Student: The target is a DUF268 domain-containing protein from Mytilus, with this sequence: MMNEFTMNNRIPVNKWYWDKEQYLGKKAKKPVWSEQLIEDWINMAKQGKLSGTYGPSDTNGLRDGLKHAPHIKNGRVMVIGSEIPWVEACVLEAGAREVLTLEYGSIISQHPKVKTIVPFDFRMRYLNNTLGTFDAIVTYSSIEHSGLGRYGDALNPWGDIIAIARAWCVTKSGGSLTIGIPYNHDHEELVFNAHRTYGKIRYPYLTTNWKQLYEGKGSQQIHVFTKSK

The starting design is an 86-residue minibinder: MYYPEFSYDEDDDRYKAEVYDDDTDELVGTAKSVIFALKDDDGNYTVLAILDTLDAVQFTAPYEDLKPLLENNEEVIADNSMKDLD

Where do they meet?

Tutor: Every structure and binding effect here is predicted, not measured. The binder lays its strands across a largely helical site. Binder Ile50 sits among target Ile162, Ala165, Arg166 and Cys169. To one side, binder residues 52 to 55 meet the target helix carrying Arg123, Tyr126 and Leu127. To the other, binder Ala37, Leu38 and Leu48 gather around target Trp158.

Student: What happens if the binder takes threonine 53 to valine, leucine 54 to tyrosine and leucine 85 to lysine?

Tutor: Thr53 touches target Leu127, Leu54 lies against target Tyr126 and Val170, and Leu85 meets target Arg10 and Tyr205. The mutant comes out far behind the starting design in the prediction, with no reliable placement. Tyrosine may fit poorly at position 54, but the three effects can't be separated.

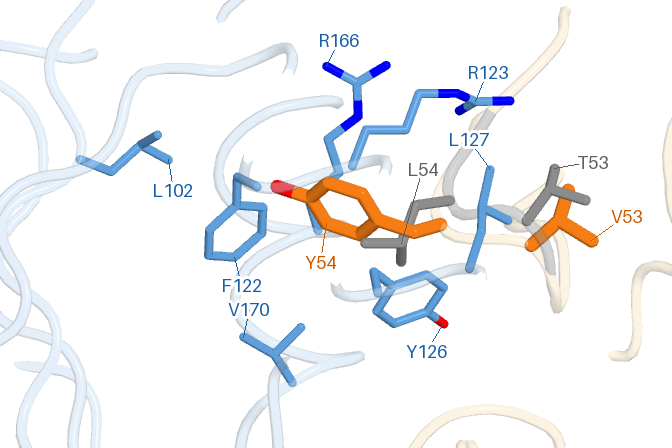
Leucine 54 to tyrosine and threonine 53 to valine near target Tyr126, Leu127 and Val170, with old side chains gray, new ones orange and target residues blue. Throughout, dashed lines are the polar contacts of just the one model drawn; a bond that most other predictions lack is treated as absent in the text.

Student: And alanine 37 to isoleucine?

Tutor: Ala37, on a strand, touches target Trp158, and its backbone hydrogen-bonds to target Tyr205. The mutation is predicted to improve binding, so this becomes the working design. Ile37 loses that hydrogen bond but rests against both aromatic residues, probably covering more of their nonpolar surface than a methyl group can.

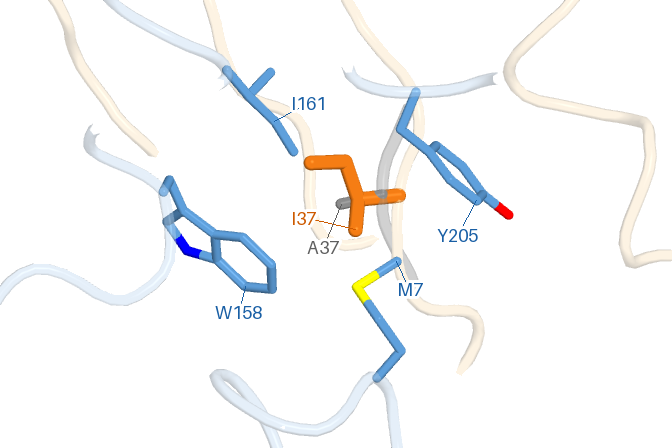
Alanine 37 to isoleucine, beside target Trp158 and Tyr205.

Student: What about phenylalanine 36 to leucine, leucine 54 to threonine and glutamate 75 to glutamine?

Tutor: Phe36 grazes target Tyr205, and Glu75 touches target Trp168. Leu54, besides its packing, makes a backbone hydrogen bond to target Arg166. This mutant scores far below the working design, and its position is uncertain. Small, polar threonine may replace leucine poorly, though the other mutations could contribute.

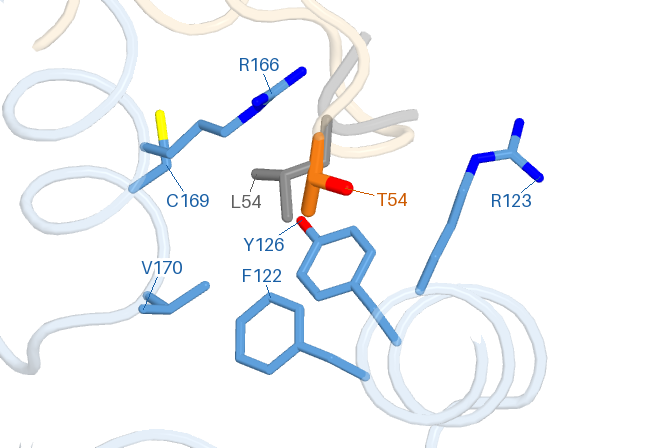
Leucine 54 to threonine, near target Tyr126, Arg166 and Val170.

Student: How does threonine 53 to phenylalanine fare?

Tutor: Thr53 sits in a loop against target Leu127. The mutant is expected to be a much weaker binder, and no convincing complex emerges. The loop, lying as it does, may depend on threonine's compact shape or its hydroxyl.

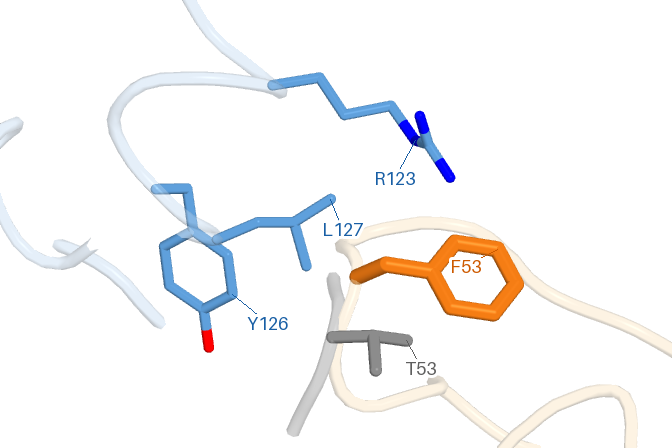
Threonine 53 to phenylalanine, beside target Tyr126 and Leu127.

Student: Suppose isoleucine 37 to methionine comes with leucine 48 to tryptophan and isoleucine 50 to valine.

Tutor: Ile37 covers target Trp158 and Tyr205, Leu48 meets target Trp158, Ile161 and Ile162, and Ile50 holds the middle of the site. The combination is predicted to impair binding severely, leaving the arrangement unresolved. Reshaping these strand residues together plausibly spoils a close hydrophobic fit.

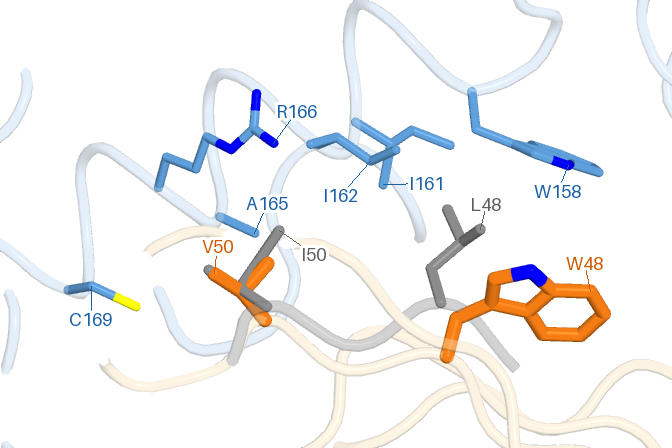
Isoleucine 50 to valine and leucine 48 to tryptophan, with target Trp158, Ile162 and Ala165.

Student: And threonine 53 to leucine?

Tutor: This again replaces the side chain touching target Leu127. The mutant is predicted to bind far more weakly and has no settled pose. Placing leucine beside leucine sounds favorable, but added hydrophobicity apparently can't make up for what threonine provides.

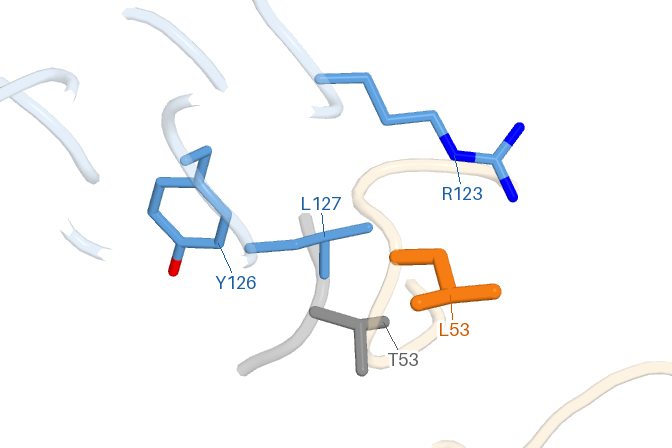
Threonine 53 to leucine, near target Arg123, Tyr126 and Leu127.

Student: What of isoleucine 50 to glutamate, leucine 51 to tyrosine and asparagine 80 to histidine?

Tutor: Ile50 lies along the target helix from Ile162 to Cys169, Leu51 has no consistent partner, and Asn80 touches target Pro204. The mutant falls far behind in the prediction and has no dependable orientation. Burying a charge at position 50 is a likely cost, though it isn't tested alone.

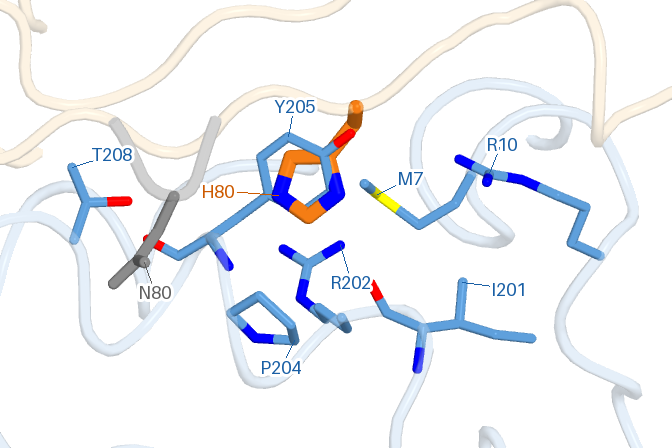
Asparagine 80 to histidine, with the mutant laid onto the earlier pose near target Pro204 and Tyr205.

Student: What does isoleucine 37 to valine do?

Tutor: Ile37 spans target Trp158 and Tyr205. The mutant scores about level with the working design, which keeps isoleucine. Val37 reaches only Trp158, while binder Ile35 gains target Ile161 and the backbone of binder Asp84 bonds to target Arg10. Those gains may offset the shorter reach.

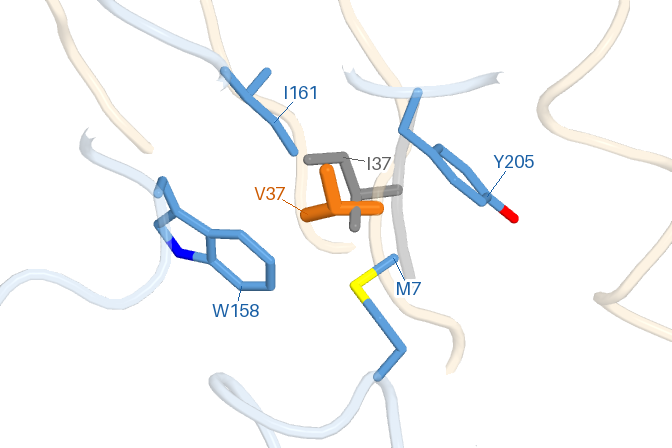
Isoleucine 37 to valine, with target Trp158, Ile161 and Tyr205.

Student: And isoleucine 35 to tryptophan, isoleucine 37 to methionine and asparagine 73 to tryptophan?

Tutor: Ile35 touches target Thr208, on the same strand as Ile37 with its aromatic partners, while Asn73 makes no lasting contact. This mutant is expected to be a weaker binder. Trp35 spreads across target Ile161, Ala165 and Trp168 among others, Met37 trades target Tyr205 for Ile161, and Trp73 stays unengaged. However, binder Leu38, Leu48 and Ile50 each lose a partner, so the new packing may come at the expense of the old.

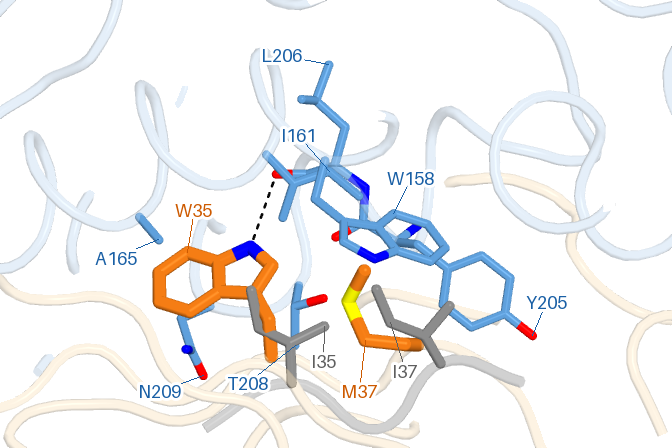
Isoleucine 35 to tryptophan and isoleucine 37 to methionine, near target Trp158, Ile161 and Thr208.

Student: How about threonine 53 to glutamate?

Tutor: Thr53's partner is the nonpolar target Leu127. The mutant scores far below the working design and can't be placed with confidence. Since nonpolar replacements also fare badly, losing threonine probably matters, beyond any cost of the charge.

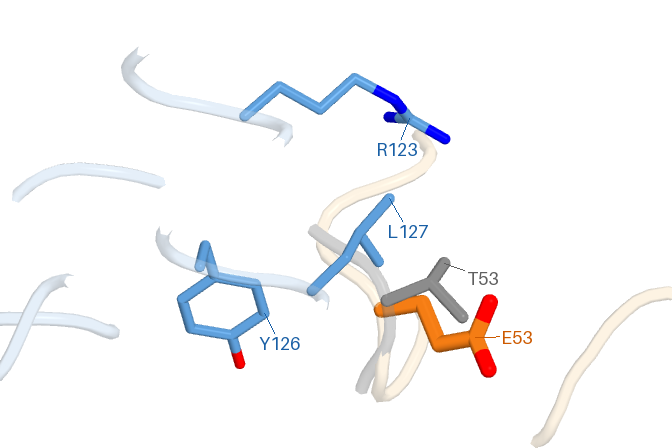
Threonine 53 to glutamate, beside target Arg123 and Leu127.

Student: What follows from lysine 32 to tyrosine?

Tutor: Lys32, a strand residue, leans on target Cys169. The mutation is predicted to impair binding greatly. Tyr32 finds no stable partner, binder Ser33 loses target Trp168, and binder Leu38 loses target Glu4 and Met7. A rigid ring replacing a flexible chain may disturb how the whole strand sits.

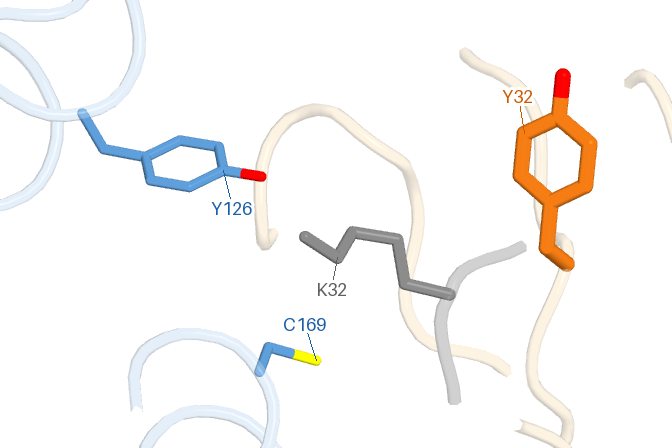
Lysine 32 to tyrosine, with target Tyr126 and Cys169.

Student: Consider isoleucine 50 to tryptophan, leucine 54 to glutamate and serine 81 to alanine.

Tutor: Ile50 and Leu54 cover the patch around target Arg166 and Val170, and Ser81 meets target Tyr205. In the prediction, this mutant comes out far behind. It also adopts a different pose: Trp50 lies by target Met7 and Trp158, Glu54 by target Asn8, and Ala81's backbone bonds to target Arg166. The original patch may not accommodate such bulk and charge.

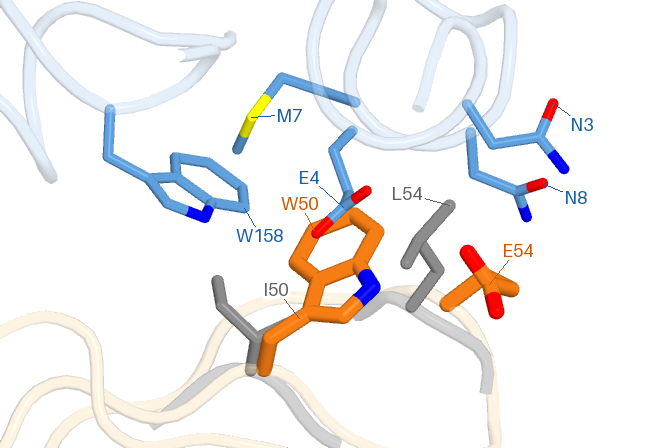
Isoleucine 50 to tryptophan and leucine 54 to glutamate near target Met7, Asn8 and Trp158, with the old binder laid onto the new pose.

Student: What about serine 33 to asparagine, leucine 38 to alanine and threonine 53 to methionine?

Tutor: Ser33 touches target Trp168, Leu38 meets target Glu4, Met7, Asn8 and Trp158, and Thr53 has target Leu127. Predicted binding is essentially unchanged, so none is kept. The binder shifts, with Asn33 hydrogen-bonding to target Asn209, Ala38 moving to target Tyr205, and Met53 settling among target Phe122, Tyr126, Leu131 and Val170. Threonine is thus replaceable in this company, perhaps because the shift gives flexible methionine somewhere else to go.

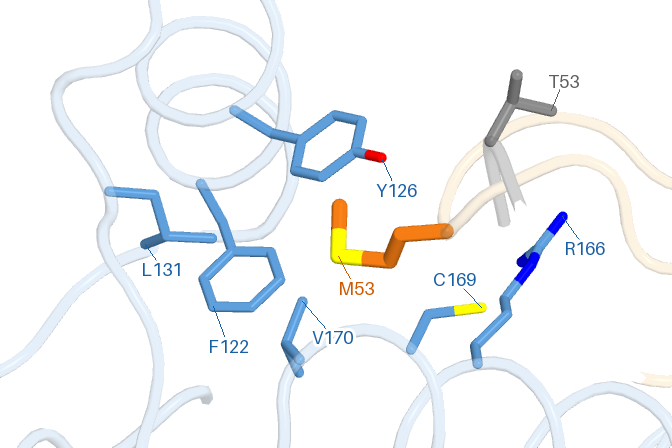
Threonine 53 to methionine among target Phe122, Tyr126 and Val170, with the old binder laid onto the new pose.

Student: And aspartate 55 to asparagine?

Tutor: Asp55 forms a salt bridge with target Arg123. The mutant is predicted to bind much more weakly. Asn55 keeps only a hydrogen bond to that arginine, and contacts elsewhere rearrange. Because the two side chains are nearly the same shape, the negative charge is probably what matters.

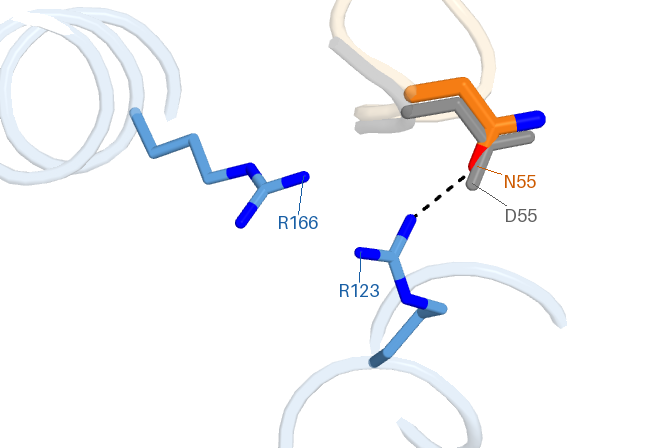
Aspartate 55 to asparagine, with target Arg123 and Arg166.

Student: How does leucine 54 to valine do?

Tutor: Leu54 packs against target Tyr126 and Val170. Valine scores far below it, with no trustworthy pose. Hydrophobicity alone seems insufficient, and this position probably needs leucine's length and shape.

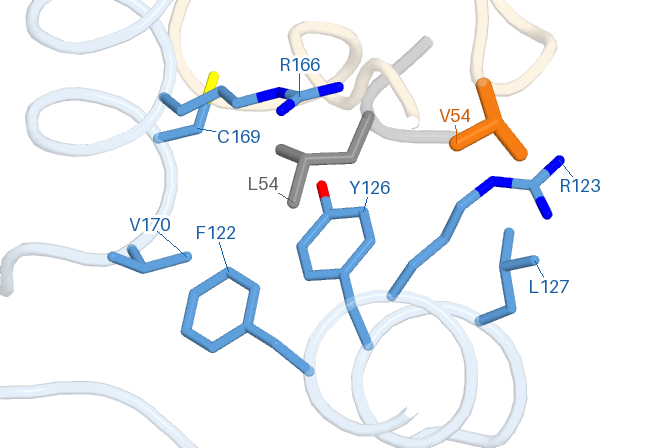
Leucine 54 to valine, near target Tyr126 and Val170.

Student: What happens with serine 33 to leucine?

Tutor: Ser33 lies against target Trp168. The mutant comes out roughly even in the prediction, and serine stays. Leu33 adds packing with target Ala165 and Asn209, but binder Ile50 loses target Ile162, so gains and losses may cancel.

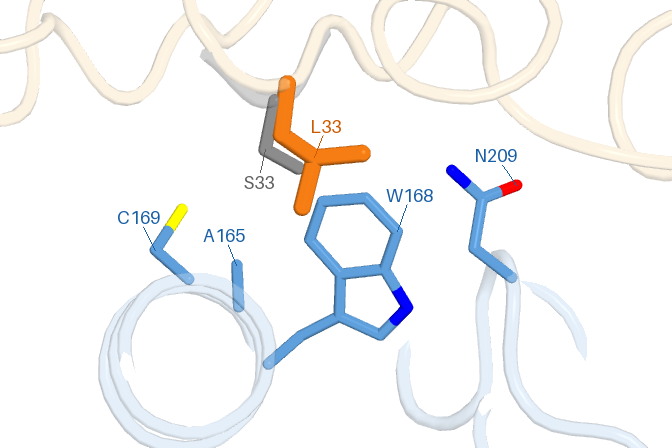
Serine 33 to leucine, beside target Ala165, Trp168 and Asn209.

Student: And leucine 38 to proline, lysine 39 to methionine and aspartate 84 to glutamate?

Tutor: Leu38 contacts target Glu4, Met7, Asn8 and Trp158. Lys39, in the adjoining loop, only brushes target Asn8, while Asp84 forms a salt bridge with target Arg10 and touches target Tyr205. The mutant is predicted to bind more tightly and becomes the working design. In a shifted pose, Pro38 rests on target Tyr205 and its backbone bonds to target Arg10. Met39 packs against target Met7 and Trp158, with a backbone bond to target Asn8, and Glu84 disengages. Binder Thr46 also reaches target Trp158. Better nonpolar coverage there may outweigh the lost salt bridge, though no single mutation can take the credit.

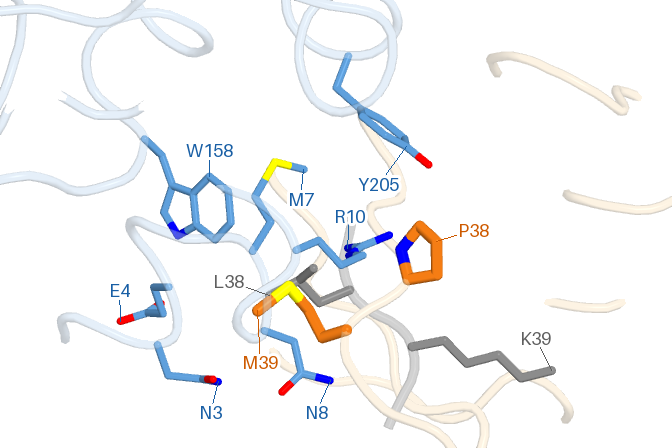
Leucine 38 to proline and lysine 39 to methionine, near target Met7, Arg10, Trp158 and Tyr205.

Student: Which design is best overall?

Tutor: That one, carrying Ile37, Pro38, Met39 and Glu84. It is expected to be a far stronger binder than the starting design, and its interface is confidently predicted. Its sequence is: MYYPEFSYDEDDDRYKAEVYDDDTDELVGTAKSVIFIPMDDDGNYTVLAILDTLDAVQFTAPYEDLKPLLENNEEVIADNSMKELD

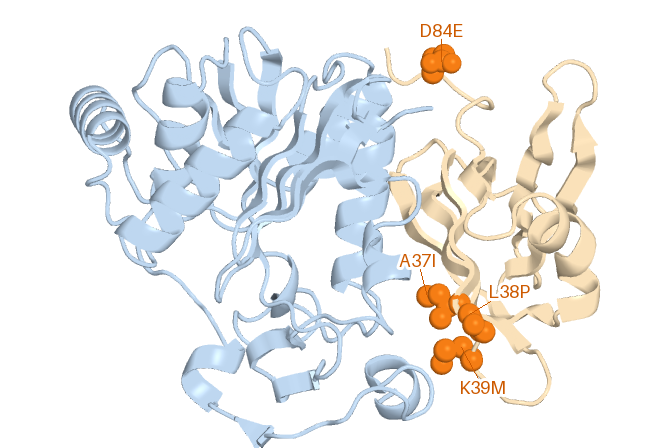
The final complex, with the target pale blue, the binder pale orange and side chains that differ from the start as orange spheres.

Student: So what does this target want from a binder?

Tutor: The predictions favor nonpolar coverage of target Trp158 and Tyr205, with isoleucine or valine at binder position 37, and Pro38 and Met39 as introduced together with Glu84. In the middle they favor keeping the binder's aliphatic Leu48 and Ile50, though neither is changed alone. On the other side they favor binder Leu54 against target Tyr126 and Val170, negatively charged Asp55 facing target Arg123, and compact Thr53 beside target Leu127.

They argue against shortening binder Leu54, neutralizing Asp55, putting tyrosine at 32, or replacing Thr53 alone with phenylalanine, leucine or glutamate. Bulk or charge at 50 and 54 also looks risky. Larger side chains at 33 and 35 add contacts without a predicted gain in these mutants, so new contacts need weighing against the packing they displace.